# Nanobody mutants against a Caryophanon DUF2187 domain-containing protein

Target sequence: MVKAAVGDHITFTRFNLDLAGTVQKLYDNSVLVELTEDSFKLVMHEIPNEMTVVNHRNYKIVEQMDKAV

Starting nanobody, numbered sequentially like the target: QVQLVESGGGVVQPGRSLRLSCAASGSTSNIVGMGWYRQAPGKQRELVASIVVGSGMTNYADSVKGRFTISRDNSKNTMYLQMNSLKPEDTAVYYCYAVAALEDPYGIAYLEYYWGQGTQVTVSS

Backbone model:
Amino acid sequence: MVKAAVGDHITFTRFNLDLAGTVQKLYDNSVLVELTEDSFKLVMHEIPNEMTVVNHRNYKIVEQMDKAV
Amino acid sequence: QVQLVESGGGVVQPGRSLRLSCAASGSTSNIVGMGWYRQAPGKQRELVASIVVGSGMTNYADSVKGRFTISRDNSKNTMYLQMNSLKPEDTAVYYCYAVAALEDPYGIAYLEYYWGQGTQVTVSS
């Protein structure tokens, strides 16, 4: 299983919605994600902040992400 | 283990401004986000504004966008909410919150939320 790296853009499904964000930190089983503004606006009545945790099994990495070199 | 203390609430006339402060103390190193909720009588608590620690990314409820500004002093673990052009519908108890990202002993990450006691904002003619 390929885990995301810090700075990667990922997508995942939560609350029956497709959400996107940028990986901020890696944990053994998950990533800390900063949701995009658009994604947070969809779920801001459910969660209080843009930062959330997503299990490595539950996201996909967007491969067009070329990180700052 | 994080304590949050709000200040700056009060009674003001419509169109005036207030600035709320939220000071965080204790085990603050794992805080990854902060923000403000409000709750008016008989209504559900609603998110007003949020800020990400580090990136400084901010978000606002549509009802306050363009009037309220959230900010954070990185050196003091203190967050502010500048509230301009206040309306009677902004009347509520305002709560600051913080979110910490933690790991349990098994390496499973989770979020822990901390809340302040609330500060009353009343906008009334």

All structures and outcomes here were computational predictions, and none was measured in an assay.

## CDR1, CDR2 and the target's 48–53 stretch

The first mutant paired G33P in CDR1 with T58L in CDR2, and predicted binding went down. Binder G33 had only grazed target N49, and binder T58 target E50. The mutant could not be placed reliably on the target, so its contacts offered no explanation.

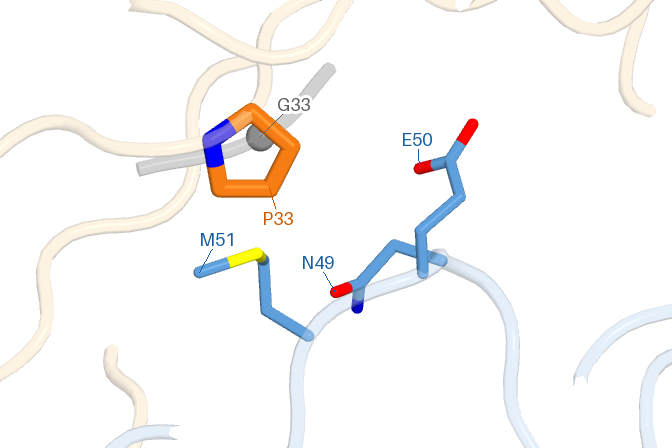
G33P near target N49, E50 and M51, with the old side chain gray, the new one orange and target residues blue. Only one of the repeated predictions is pictured each time, with dashes for its possible hydrogen bonds; a bond that most other predictions lack is treated as absent in the text.

In predicted binding, Y97D with L111N, both in CDR3, was neither a gain nor a loss against the starting design. Binder D97 gave up the tyrosine's packing on target P48 and N49, while binder N111 added hydrogen bonds to target T52 and the V53 backbone. The changes may have offset each other.

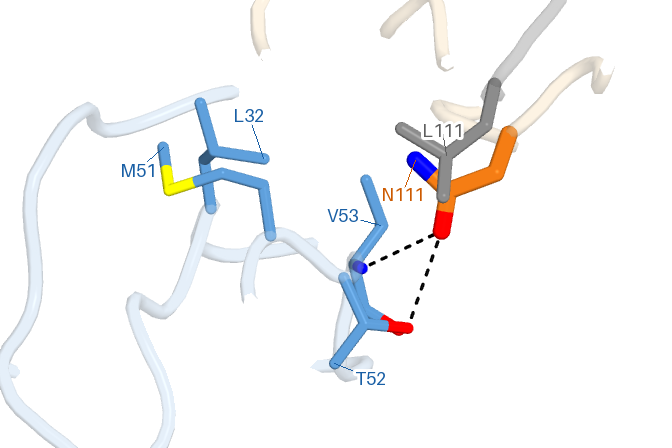
L111N beside target L32, M51, T52 and V53.

V52W in CDR2 read as a gain in predicted affinity and became the best design so far. The valine had packed on target E34, E50 and M51. The tryptophan spread across Q24, L32, V33, E34 and M51 and hydrogen-bonded to E50, suggesting that this strand surface had room for a larger side chain.

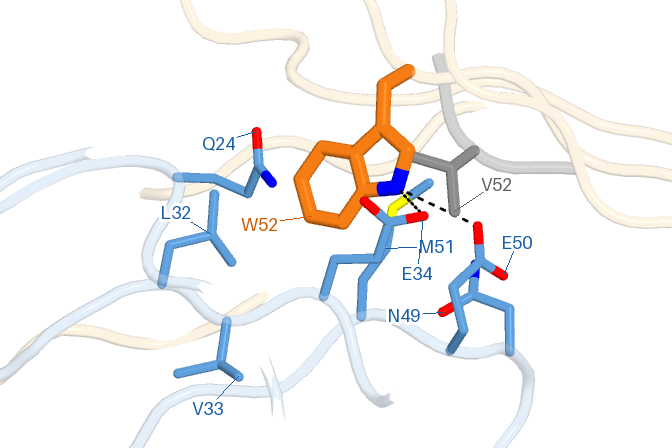
V52W among target Q24, L32, V33, E34, E50 and M51.

M57N with N59I, both in CDR2, was predicted to favor complex formation strongly, and both swaps were kept. The methionine had hardly reached target E34, whereas binder N57 packed and hydrogen-bonded there. Binder I59 extended its position's packing from target E50 to helix residues E37 and F40. A donor for a carboxylate and a hydrocarbon for an aromatic ring both made sense, but their contributions could not be separated.

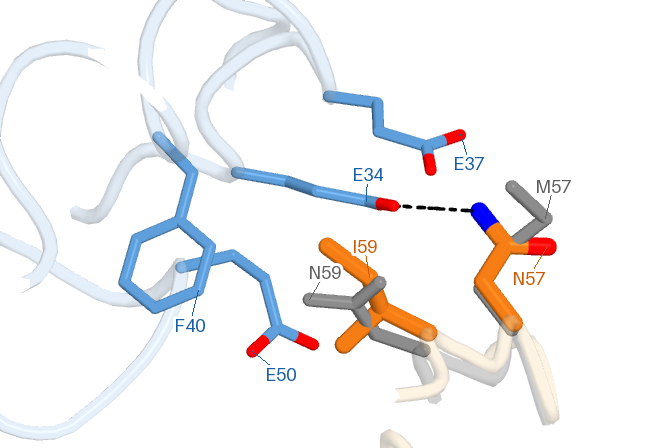
M57N and N59I with target E34, E37, F40 and E50.

## CDR3 and the target's Y27–N29 region

I108Q left predicted binding about level with the best design so far and was set aside. The isoleucine had packed on target N29, while the glutamine only brushed N29, S30 and N55, suggesting that this packing mattered little.

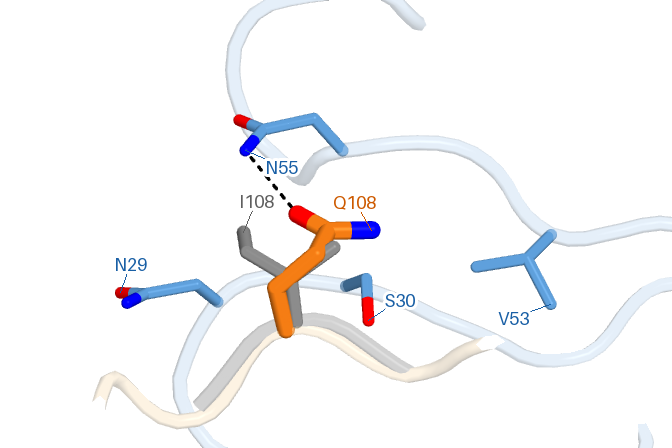
I108Q near target N29, S30 and N55.

E103D with G107P was a step backward in modelled binding. Binder D103 stayed on target Y27 but lost the glutamate's hydrogen bond to the D28 backbone. Binder P107 retained a bond to target N29, though binder Y106 and I108 lost their contacts there. The shorter acid or the rigid proline may have unsettled the loop.

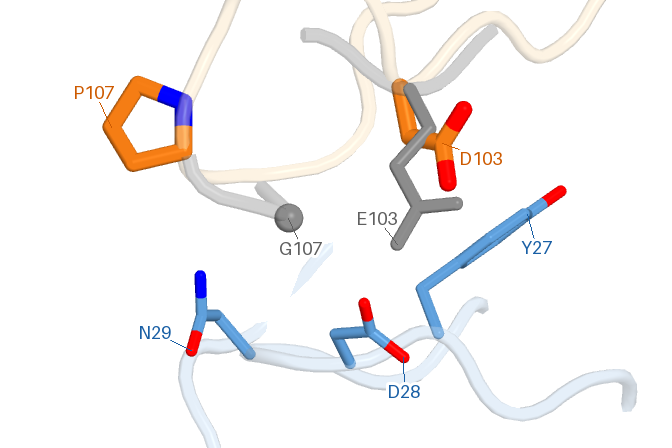
E103D and G107P beside target Y27, D28 and N29.

E103L with I108Q came out as a gain in predicted affinity, and both were carried forward. Binder L103 kept the packing on target Y27 and gave up the bond to D28, but no longer put a negative charge beside that aspartate. Binder Q108 packed on target N29. Since I108Q alone had been neutral, relief of repulsion at 103 seemed the likelier cause.

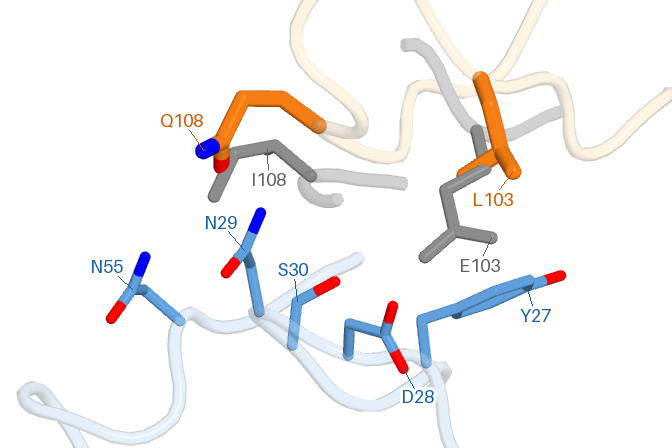
E103L and I108Q with target Y27, D28 and N29.

## Around target P48–V53

A101G with L111M was predicted to disfavor complex formation strongly. Binder A101 had only skimmed target Y27, but binder L111 had rested on L32, M51, T52 and V53. With no dependable model of the mutant complex, neither added loop flexibility nor disturbed packing could be singled out.

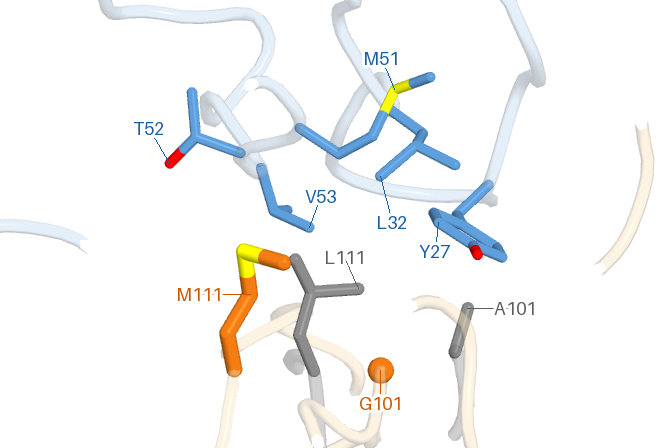
A101G and L111M near target Y27, L32, M51 and V53.

S50Y in CDR2 with Y97L sent predicted binding sharply down. Binder Y50 packed on target M51 but lost the serine's hydrogen bond to E50. Binder L97 still touched target N49 without the tyrosine's hydrogen bond. Framework Y37 and L47 also lost contacts, perhaps because the new ring crowded the interface.

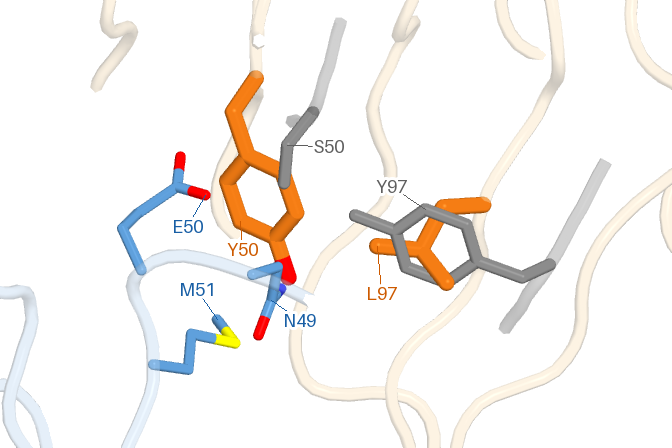
S50Y and Y97L beside target N49, E50 and M51.

In computed binding, W52L with Y97L was about even with the best design so far and was not kept. Binder L52 covered only target E34, E50 and M51, and binder L97 moved from target N49 to P48. New packing by binder V32, I59 and V99 may have compensated. Y97L was tolerated here, making S50Y the main suspect in the previous mutant.

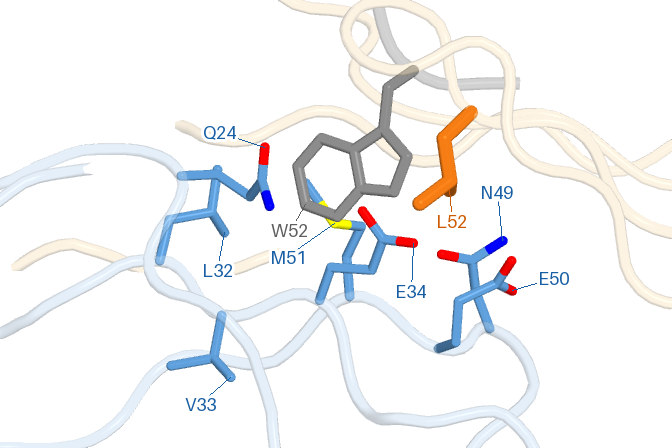
W52L among target Q24, L32, E34, E50 and M51.

S50H with Y113R in CDR3 read as a large loss in predicted affinity. Binder H50 traded the hydrogen bond to target E50 for packing on F40. Binder R113 formed a salt bridge with target E50, abandoning the tyrosine's contacts with P48 and N49. The nanobody shifted on the target, again consistent with a ring fitting poorly at 50, though the arginine could also have been responsible.

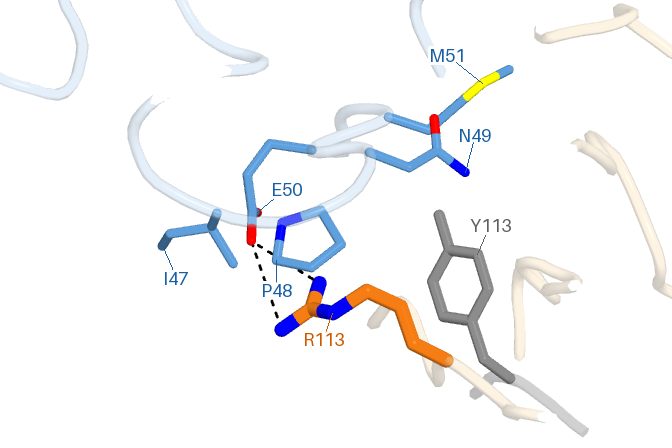
Y113R near target P48, N49 and E50.

## CDR2 and the target's Q24, E34 and helix

S50N with I59L was predicted to favor complex formation and became the best design so far. Binder N50 preserved the hydrogen bond to target E50 and added packing on N49 and E50. Binder L59 kept the isoleucine's contacts with target F40 and E50 and regained E37, lost in an intervening step. Either modest change of shape could have improved the fit.

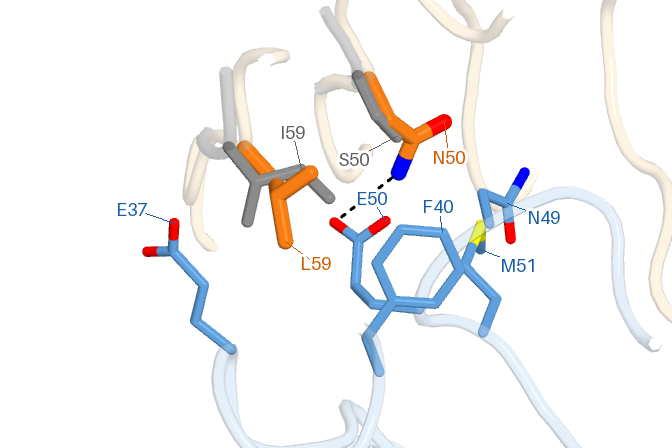
S50N and I59L with target E37, F40, N49 and E50.

Reverting two positions, W52V with Q108I, moved predicted binding downward. Binder V52 lost the tryptophan's reach to target Q24, L32 and V33 and its bond to E50, while position 108 packed on target N29 either way. Earlier single swaps pointed to the valine, although the contacts did not explain why leucine, touching the same residues, had been tolerated.

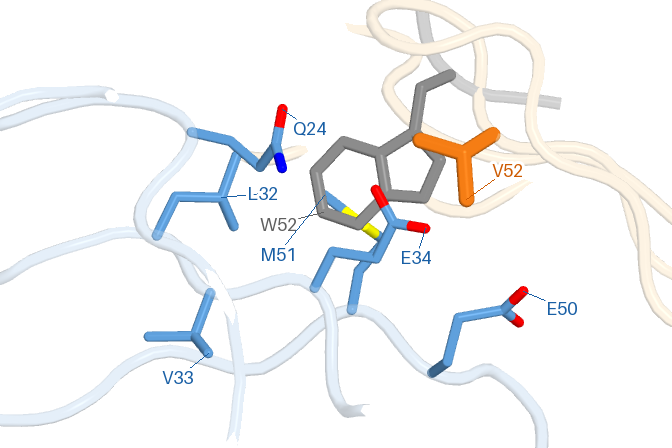
W52V among target Q24, L32, V33, E34, E50 and M51.

S55H in CDR2 with Y97H was a large step backward in predicted binding. Binder H55 hydrogen-bonded to target Q24, which the serine had scarcely reached. Binder H97 lost the tyrosine's bond to target N49, and binder L47 and N50 stopped packing there too. Loosening around N49 may have contributed, but other replacements at 97 had been tolerated, so the cause stayed uncertain.

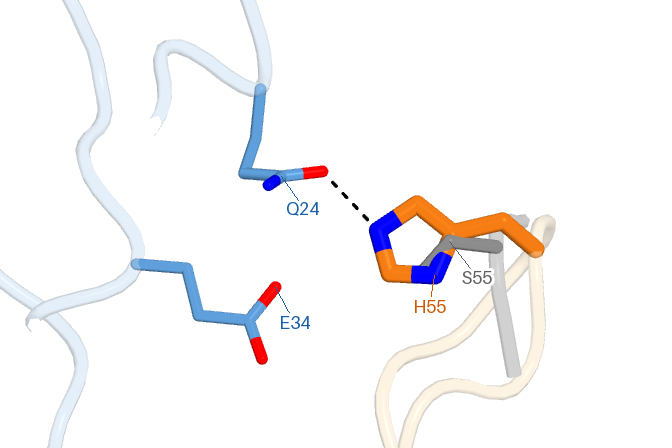
S55H near target Q24 and E34.

## Contacts at target Y27 and E34

L103Y with G107Y made no real difference to predicted affinity and was not kept. Binder Y103 stayed on target Y27 and added a hydrogen bond to the D28 backbone. Binder Y107 lost the glycine's backbone bond to target N29 and made only glancing contact, so the swaps may have traded one bond for another.

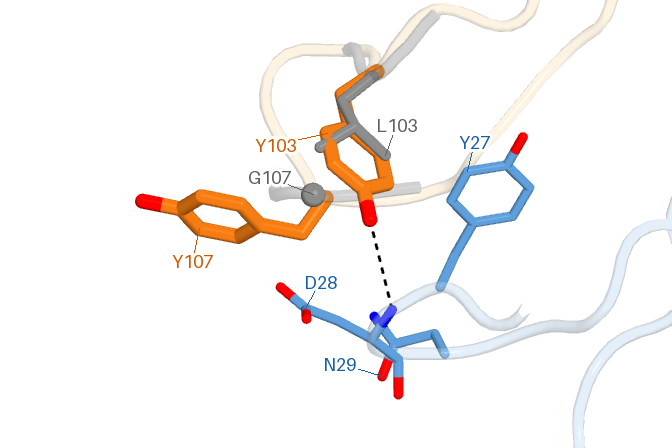
L103Y and G107Y beside target Y27, D28 and N29.

N57R was predicted to leave complex formation essentially unaffected, and the asparagine stayed. The arginine still packed on target E34 and replaced the hydrogen bond with a salt bridge. A neutral donor apparently served as well as a positive charge.

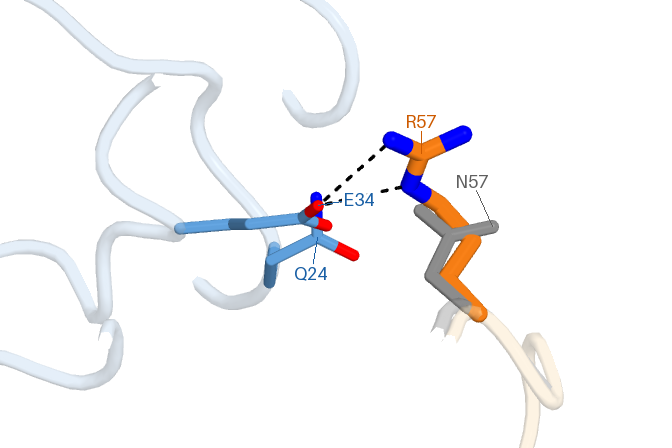
N57R with target Q24 and E34.

A101I with L103F left predicted binding about level, and neither swap was kept. Binder I101 packed on target Y27, which the alanine had hardly met, and binder F103 lay against it as the leucine had. Extra hydrophobic bulk there seemed to add little.

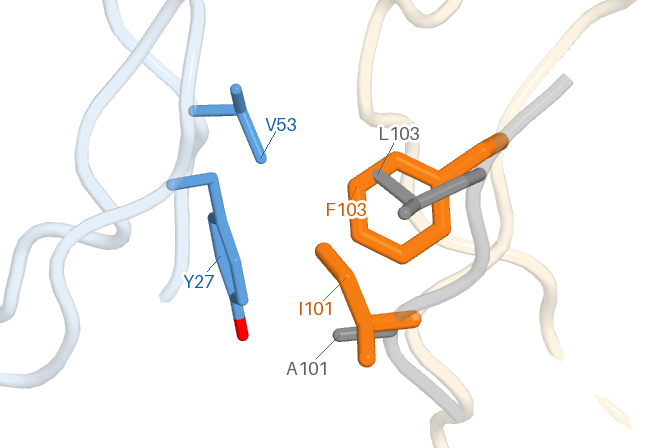
A101I and L103F near target Y27 and V53.

## The final design and the target's preferences

The best design overall carried S50N, V52W, M57N, N59L, E103L and I108Q. It had a confidently modelled interface and was predicted to bind far better than the starting nanobody.

Final sequence: QVQLVESGGGVVQPGRSLRLSCAASGSTSNIVGMGWYRQAPGKQRELVANIWVGSGNTLYADSVKGRFTISRDNSKNTMYLQMNSLKPEDTAVYYCYAVAALLDPYGQAYLEYYWGQGTQVTVSS

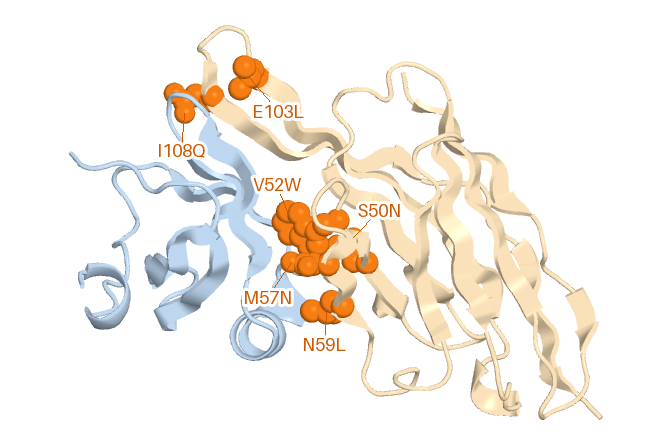
The final complex, with the target pale blue, the binder pale orange and side chains differing from the start as orange spheres.

In CDR2, the predictions favored a small polar side chain at binder 50, bonding to target E50, and tryptophan over valine at 52, covering the strands around target L32 and M51. Leucine at 52 was tolerated in one pairing. The best designs placed a hydrogen-bond donor at 57 against target E34 and a branched hydrophobic residue at 59 against F40.

In CDR3, the predictions favored an uncharged residue at 103 on target Y27, with leucine, tyrosine and phenylalanine all accommodated. Binder L111 on target L32, M51 and V53, and binder Y37, Y97 and Y113 around target P48 and N49, completed the core, though 97 and 111 accepted some substitutions.

The predictions argued most consistently against rings at binder 50 and acids at 103 beside target D28. Both proline-containing mutants also lost ground, as did A101G with L111M and S55H with Y97H, so these are best avoided as pairs, with the blame between their swaps unresolved.